A two-helix minibinder against a redoxin domain-containing protein

The surface covered by this binder was a helical stretch of the target, a redoxin domain-containing protein from a Bdellovibrionales bacterium, together with the loops around it. The stretch mixed aromatic and polar side chains, and the loops added prolines and charged residues. Every structure and binding effect described here was a computational prediction, not a measurement.

The target sequence: MTRKVFWVLCALLAFTQCGIRDGFDQPVGSNKKVRVYLFSAQWCDSCKEEMIEFDHLLKTEFKDKASQVLVTVYTVTDIRKFPPNQAAADAFKKEMEDQHDIHFETVVDPWIYQNYRLYFEWNGGDIPAVVILDETGENVLKKFRPGSGFSAADIIDFLWGALS

The starting binder, 66 residues long: SELERQYDETFAEFDRLIDEDVDVERRIRALPAGERAAMREANKGRRARIRTLFRRLQALRAEIEQ

Structure prediction before any mutation:
């Protein structure tokens, strides 16, 4: 493992230990131009299909700009019964890594309820849903609402415009 | 059961505090960027309580599932 790869992995672990791992704080990526929040779950087959297609497009036709994008998967569960814990997010991340070679940072905590409700009506809780934010993480550039029929290609098309 | 009742009461407070936090965050995002950190600091008590309740919900769920 090169020193750069080791250093990047150590930095990501430090971020996840300080807050991003428990999801209470927004993900940090200081050299990223845009932030993509994927609201998803391990039990959601359509969400996983979207993630697979999105990752494929990031690695192929979008590969020269993909390093400017911070992707975070916000894991959602049944709203009233079983708020997810970090173990559920870790299991979801591991499944996507093992089966699809997808390495998105994956978090779950009470802030998934805050972030989803902040951007969408709480009473839906529906997924998949996507929010794209600027480099600060404070300004919304685009929302892909649940039930709107958006695709991973639509997300990539927006990112082309945002990063041009 | 008593554990399920405790879970439901804890979740109701947690859910209410999340709604309050969302309202505060919306107001924060309406502020000039230089004023946001102070208002987030003023909200830290609510966020700490939310974290405490979240851990308690996880503990209560583990007991119920035994």
């Amino acid at each position: 493992m090169t020193r750069k790869v080791f250093w990047v992995l150590c930095a990501l672990l430090a971020f996840t230990q300080c807050g991003i791992r428990d999801g209470f704080d927004q993900p940090v990526g200081s050299n990223k131009k845009v932030r993509v929040y994927l609201f998803s779950a391990q039990w959601c087959d359509s969400c996983k299909e979207e993630m697979i297609e999105f990752d494929h497009l990031l690695k192929t036709e979008f590969k020269d700009k993909a390093s400017q994008v911070l992707v975070t998967v916000y894991t959602v569960t049944d709203i009233r019964k079983f708020p997810p814990n970090q173990a559920a997010a870790d299991a979801f991340k591991k499944e996507m890594e093992d089966q699809h070679d997808i390495h998105f940072e994956t978090v779950v905590d009470p802030w998934i309820y805050q972030n989803y409700r902040l951007y969408f009506e709480w009473n839906g809780g529906d997924i998949p849903a996507v929010v794209i934010l600027d480099e600060t993480g404070e300004n919304v550039l685009k929302k892909f609402r649940p039930g709107s029929g958006f695709s991973a290609a639509d997300i990539i098309d927006f990112l082309w415009g945002a990063l041009s | 059961s008593e554990l399920e009742r405790q879970y439901d009461e804890t979740f109701a407070e947690f859910d209410r505090l999340i709604d309050e936090d969302v309202d505060v965050e919306r107001r924060i995002r309406a502020l000039p960027a230089g004023e946001r950190a102070a208002m987030r600091e003023a909200n830290k008590g609510r966020r700490a309580r939310i974290r405490t309740l979240f851990r308690r919900l996880q503990a209560l769920r583990a007991e119920i599932e035994q």

The binder's first helix ran past the target's Gln114, Arg117 and Leu118, while its second reached the target's Pro83, Trp111 and Glu138. Each design was made from the best design so far and compared with it.

The first design had tryptophan in place of Phe11, which lay against the target's Ile79, and asparagine in place of Asp21, which hydrogen-bonded to the target's Gln114. Predicted affinity was much higher, and both mutations were carried forward. Trp11 reached the target's Arg80, Lys81 and Tyr113. Asn21 kept the bond to Gln114, and the binder's Arg47 formed one too. Either the larger ring or the neutral amide could have been responsible.

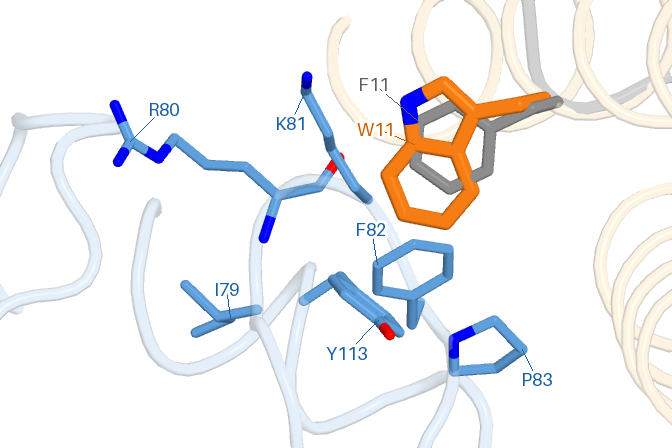
Tryptophan (orange) in place of Phe11 (gray), with target residues in blue, including Ile79, Arg80, Lys81 and Tyr113. Here and below, any dashes link polar atoms that lie close in one sampled model; the text goes by what most predictions agree on, which may be fewer bonds.

Next came methionine in place of Arg47, which formed a salt bridge with the target's Asp22, rested on Trp111 and hydrogen-bonded to Gln114. Computed binding went down, and arginine stayed. Met47 touched the target's Phe24 and Trp111 but made neither polar contact, suggesting that a nonpolar chain did only part of arginine's job.

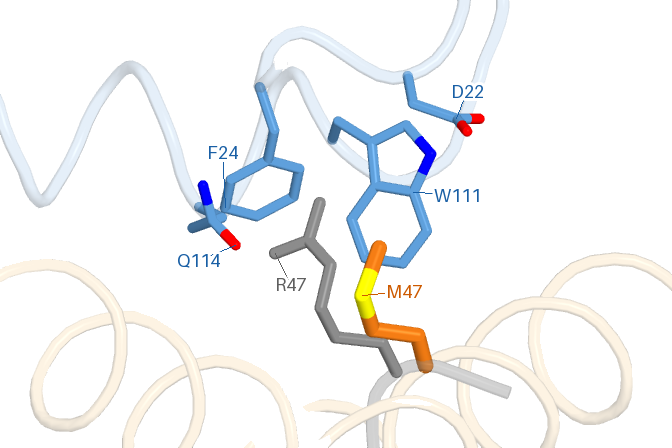
Methionine in place of Arg47, with the target's Asp22, Phe24, Trp111 and Gln114.

Another design put aspartate in place of Asn21, a partner of the target's Gln114, and lysine in place of Arg61, which leaned on the target's Phe82. The pair was predicted to weaken binding greatly and was dropped. Both new residues kept those contacts, but the binder's Arg47 lost its bond to Gln114. That bond had appeared with Asn21, hinting that the amide supported it, although the lysine could also have mattered.

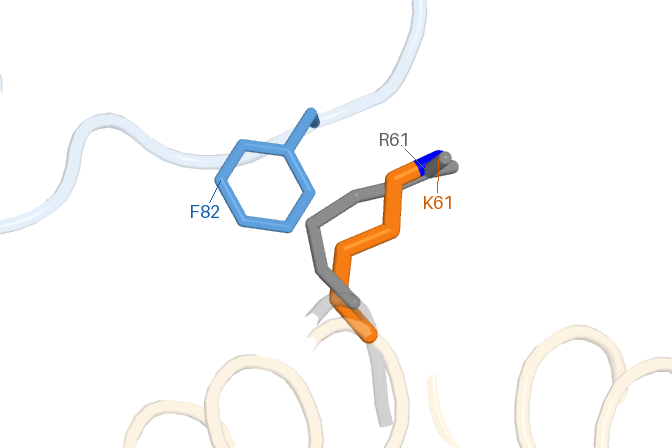
Lysine in place of Arg61, beside the target's Phe82.

Valine was then tried in place of Glu25, which touched the target's Leu118. Predicted affinity was essentially unchanged, and glutamate was retained. Val25 still met Leu118 and added the target's Phe24, so the charge here seemed dispensable.

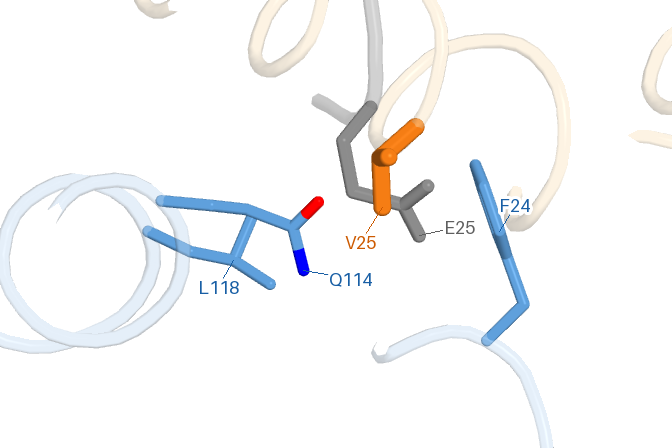
Valine in place of Glu25, near the target's Phe24 and Leu118.

On the second helix, phenylalanine went in place of Gln58, which touched the target's Pro83 and hydrogen-bonded to the backbone of Pro84. Valine went in place of Arg61, the neighbor of the target's Phe82. This design was expected to be a much weaker binder and was discarded. Phe58 met the target's Asn85 and Val108, Val61 met Pro83, and the binder's Phe54 lost Pro83. A phenyl ring cannot replace the backbone hydrogen bond, which may have been part of the cost.

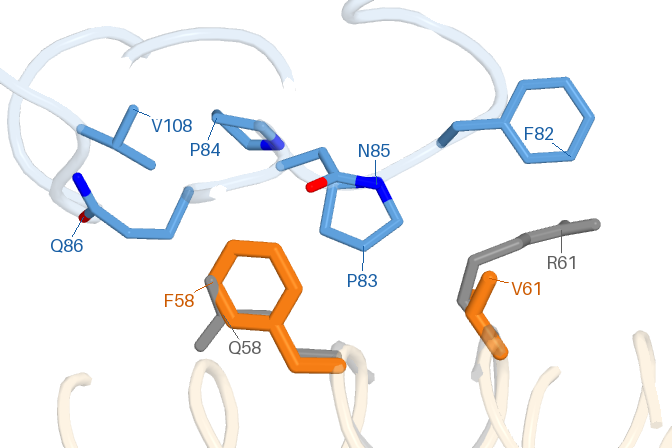
Phenylalanine in place of Gln58 and valine in place of Arg61, with the target's Phe82, Pro83, Pro84, Asn85 and Val108.

The following design had leucine in place of Arg36, which paired with the target's Glu138, and leucine in place of Ile50, which sat against the target's Pro110 and Trp111. It was far less likely to bind, by the model, and neither mutation was kept. Leu36 had no steady partner, and Leu50 held only Trp111. The missing salt bridge, the altered fit or both could have explained the drop.

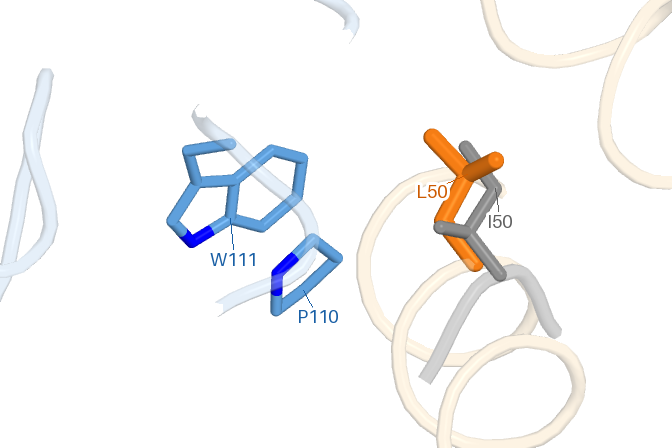
Leucine in place of Ile50, with the target's Pro110 and Trp111.

Tyrosine in place of Trp11 was combined with isoleucine in place of Val22. The tryptophan had covered the target's Arg80, Lys81 and Tyr113, and the valine its Gln114 and Leu118. Computed binding fell sharply, so both were rejected. Tyr11 only grazed the target, Ile22 traded Leu118 for Arg117, and the binder's Arg26 and Arg47 lost hydrogen bonds. The first helix probably sat less snugly.

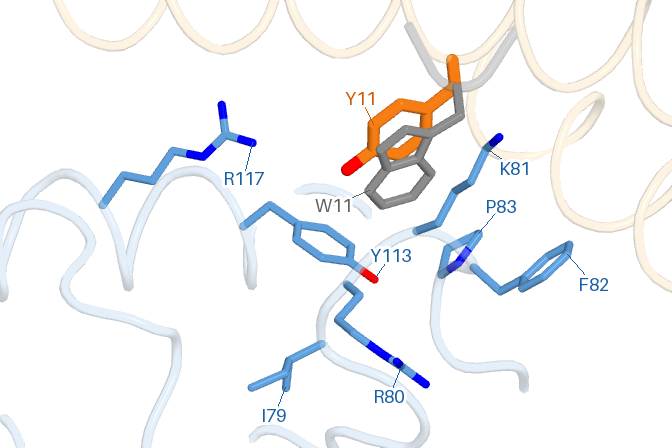
Tyrosine in place of Trp11, near the target's Arg80, Lys81, Tyr113 and Arg117.

Next was tryptophan in place of Arg51, which formed a salt bridge with the target's Asp22 and touched Trp111. The mutation was predicted to strengthen binding and became part of the best design so far. Trp51 spread across the target's Asp109, Pro110 and Trp111. Flat rings fit well against proline and other aromatics, and this broader contact apparently outweighed the lost salt bridge.

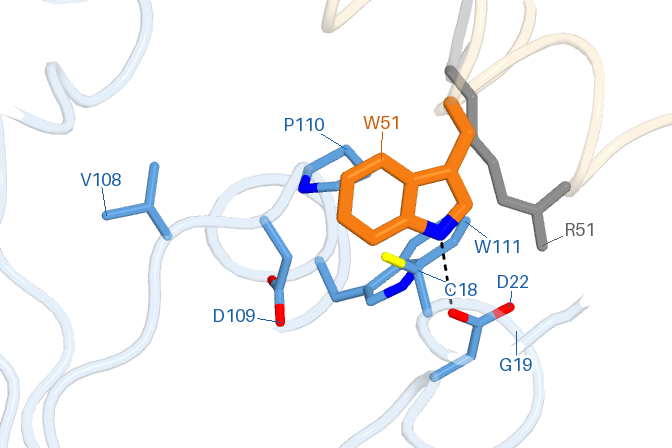
Tryptophan in place of Arg51, with the target's Asp22, Asp109, Pro110 and Trp111.

Leucine was then put in place of Arg47, which lay along the target's Trp111 and hydrogen-bonded to Gln114. Predicted affinity was much lower, and the mutation was dropped. Leu47 touched the target's Arg21 and Trp111 but, like methionine, offered Gln114 no hydrogen bond, a likely reason for the loss.

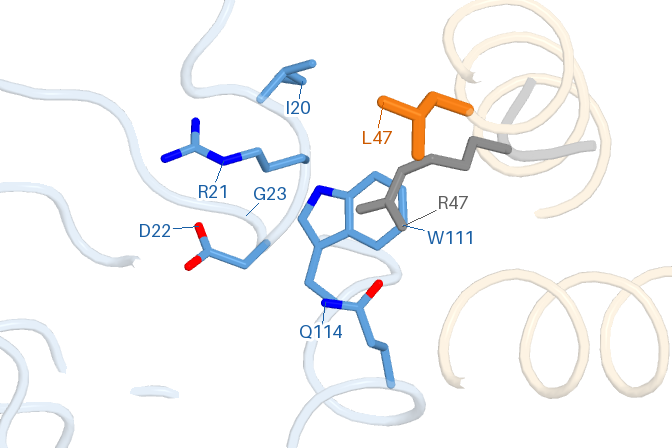
Leucine in place of Arg47, near the target's Arg21, Trp111 and Gln114.

Threonine was also tried in place of Arg47, with the same target contacts, Trp111 and Gln114, at stake. The design was less likely to bind, by the model, and arginine again remained. Thr47 touched the target's Asp22 and Trp111 without bonding to Gln114. The position seemed to need both length and a hydrogen-bonding tip.

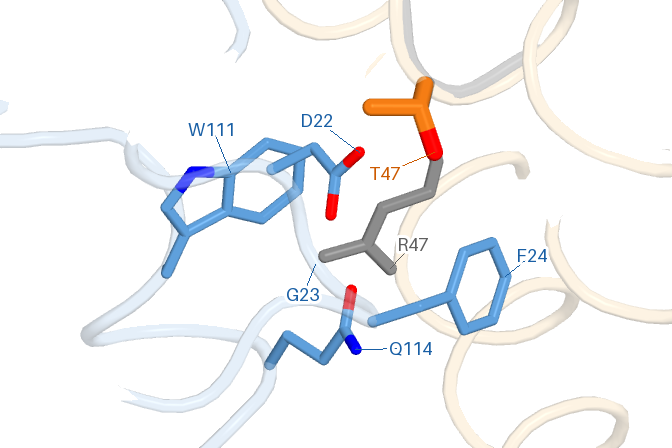
Threonine in place of Arg47, near the target's Asp22, Trp111 and Gln114.

One design paired threonine in place of Ile18, which nestled against the target's Tyr113 and Arg117, with asparagine in place of Arg40, a salt-bridge partner of the target's Glu138. Computed binding went down steeply, and both were set aside. Thr18 kept those neighbors and added Gln114, while Asn40 lost Glu138 and just brushed the target's Arg21. The binder's Arg47 also came close to that like-charged arginine. Poorer electrostatics or the smaller side chain at position 18 could have been to blame.

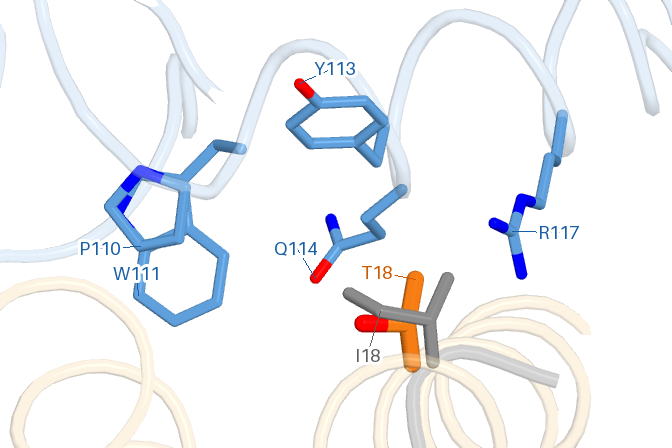
Threonine in place of Ile18, with the target's Tyr113, Gln114 and Arg117.

Glutamine came next, in place of Trp51, whose ring covered the target's Asp109, Pro110 and Trp111. This was expected to be a weaker binder, so tryptophan stayed. Gln51 touched only Trp111, supporting the idea that the ring's breadth was what counted.

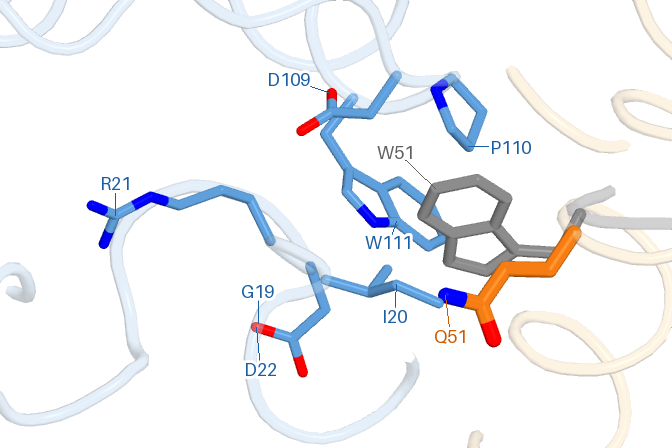
Glutamine in place of Trp51, with the target's Asp109, Pro110 and Trp111.

Then came phenylalanine in place of Trp11, by now touching the target's Arg80 and Tyr113, and histidine in place of Asp15, which held the target's Arg117 through a salt bridge and a backbone hydrogen bond. Computed binding went up, and both mutations were adopted. Phe11 met the target's Arg80, Lys81 and Tyr113, while His15 rested on Tyr113 and hydrogen-bonded to Arg117. Histidine's combination of ring and polar contacts may have helped, but it was not tested alone. Tryptophan was evidently not essential at position 11.

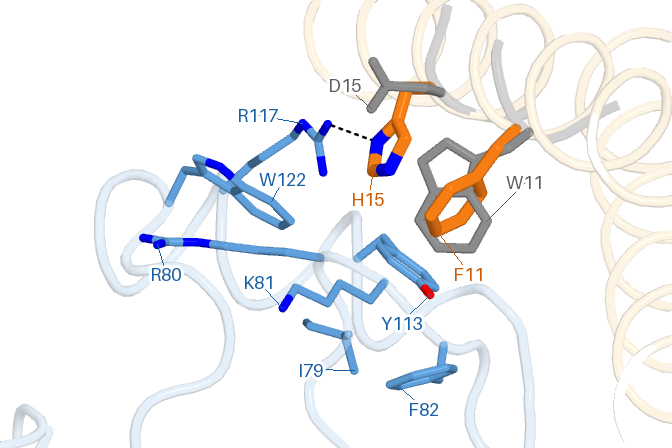
Phenylalanine in place of Trp11 and histidine in place of Asp15, with the target's Arg80, Lys81, Tyr113 and Arg117.

The next design had phenylalanine in place of Ile18, which met the target's Tyr113 and Arg117, and tyrosine in place of Phe54, which sat among the target's Pro83, Pro84, Val108, Asp109 and Pro110. Predicted affinity was far lower, and neither was kept. The binder shifted on the target, with Phe18 touching Pro110, Tyr113 and Gln114, and Tyr54 losing Pro84 and Val108. Added bulk at either site may have pushed it out of position.

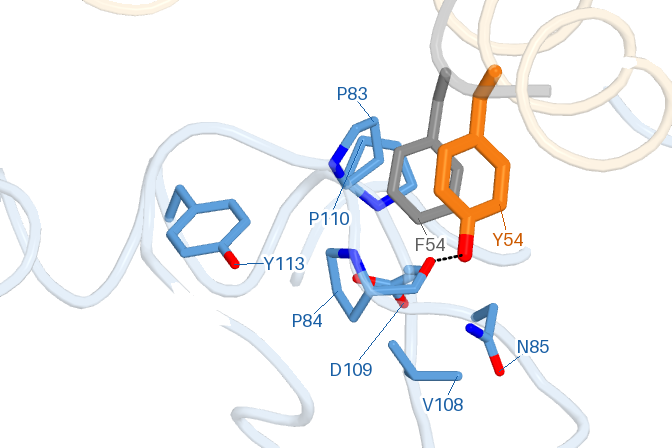
Tyrosine in place of Phe54, among the target's Pro83, Pro84, Val108, Asp109 and Pro110.

Tyrosine in place of Phe14, which lay against the target's Pro110 and Tyr113, came with aspartate in place of His15, which engaged the target's Tyr113 and Arg117. Together they were predicted to weaken binding severely and were discarded. Tyr14 hydrogen-bonded to the backbone of Pro110 and Asp15 formed a salt bridge with Arg117, but both lost Tyr113. The new polar contacts apparently did not make up for that.

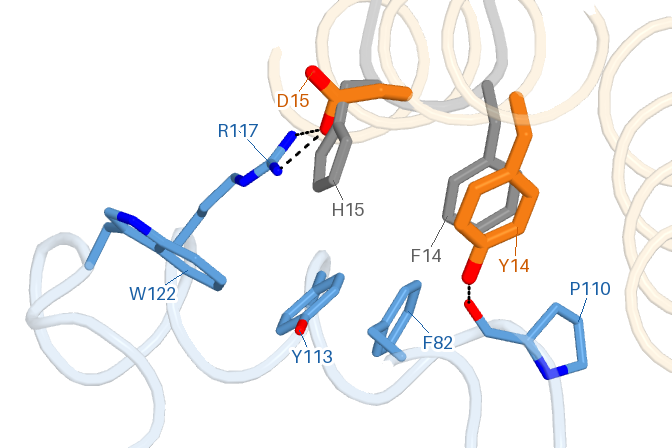
Tyrosine in place of Phe14 and aspartate in place of His15, with the target's Pro110, Tyr113 and Arg117.

Threonine was then tried by itself in place of Ile18, the neighbor of the target's Tyr113 and Arg117. The design was much less likely to bind, by the model, and isoleucine stayed. Thr18 touched Tyr113 and Gln114, while the binder's His15 and Val22 both lost Arg117. Isoleucine's larger nonpolar surface probably helped seat the helix, and threonine may also have explained much of the drop when it accompanied Asn40.

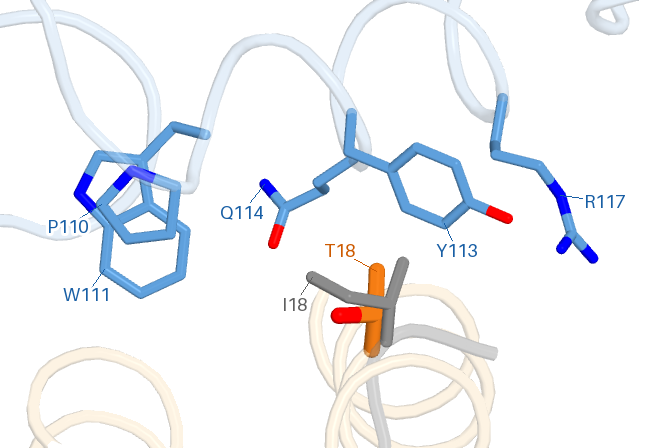
Threonine in place of Ile18, beside the target's Tyr113, Gln114 and Arg117.

Another design put tyrosine in place of Ile18, with its contacts to the target's Tyr113 and Arg117, and arginine in place of Asn21, which hydrogen-bonded to the target's Gln114. It was expected to be a far weaker binder and was rejected. The binder moved: Tyr18 touched the target's Trp111 and bonded to Gln114, and the new arginine engaged the target's Asp22 and Phe24. Both designs with a ring at position 18 had shifted, suggesting crowding, though each carried another mutation.

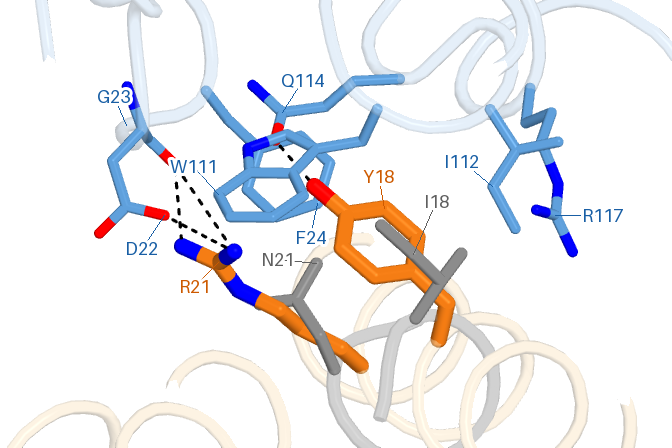
Tyrosine in place of Ile18 and arginine in place of Asn21, with the target's Asp22, Phe24, Trp111 and Gln114.

Tyrosine went in place of Arg61, which leaned on the target's Phe82, and arginine in place of Glu65, which scarcely reached the same residue. Computed binding held about level, and neither mutation was adopted. Tyr61 touched the target's Phe82 and Pro83, and Arg65 made no lasting contact. This edge of the interface seemed to tolerate some variation.

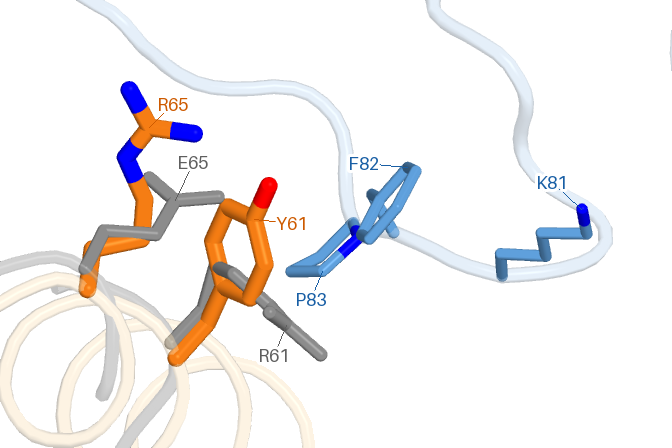
Tyrosine in place of Arg61 and arginine in place of Glu65, near the target's Lys81, Phe82 and Pro83.

The best design overall carried histidine in place of Asp15, asparagine in place of Asp21 and tryptophan in place of Arg51, with position 11 back to phenylalanine. Its predicted affinity was far higher than that of the starting binder, and its interface was modelled with confidence.

Its sequence: SELERQYDETFAEFHRLIDENVDVERRIRALPAGERAAMREANKGRRARIWTLFRRLQALRAEIEQ

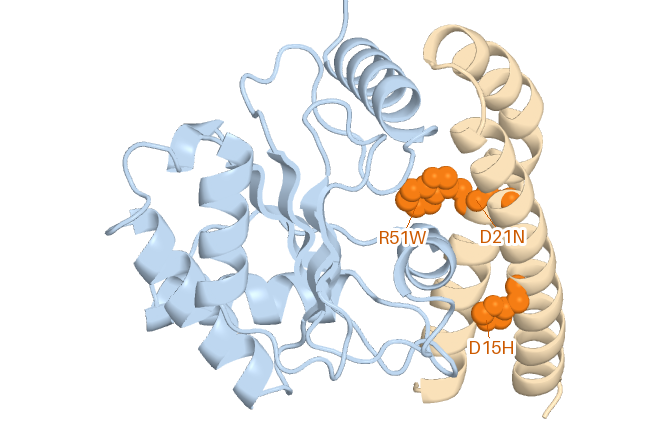
The final complex, with the target in pale blue, the binder in pale orange and side chains that differ from the start as orange spheres.

The predictions favored a binder that covered the target's Pro110, Trp111 and Tyr113 with well-fitted side chains and satisfied the polar groups nearby. The clearest preferences, from single mutations, were for nonpolar isoleucine at binder position 18, a broad tryptophan ring at 51, and arginine at 47, long enough to lie along the target's Trp111 and bond to Gln114.

Paired mutations gave less certain support to the binder's Phe11, Phe14 and His15 around the target's Tyr113, Ile50 and Phe54 against its prolines, Asn21 and Gln58 as hydrogen-bonding amides, and Arg36 and Arg40 opposite its Glu138. Binder positions 25 and 65 appeared more forgiving. The predictions argued against removing Arg47, shrinking Trp51 or making position 18 small and polar, and more tentatively against rings at 18 or tyrosine at 11, 14 or 54.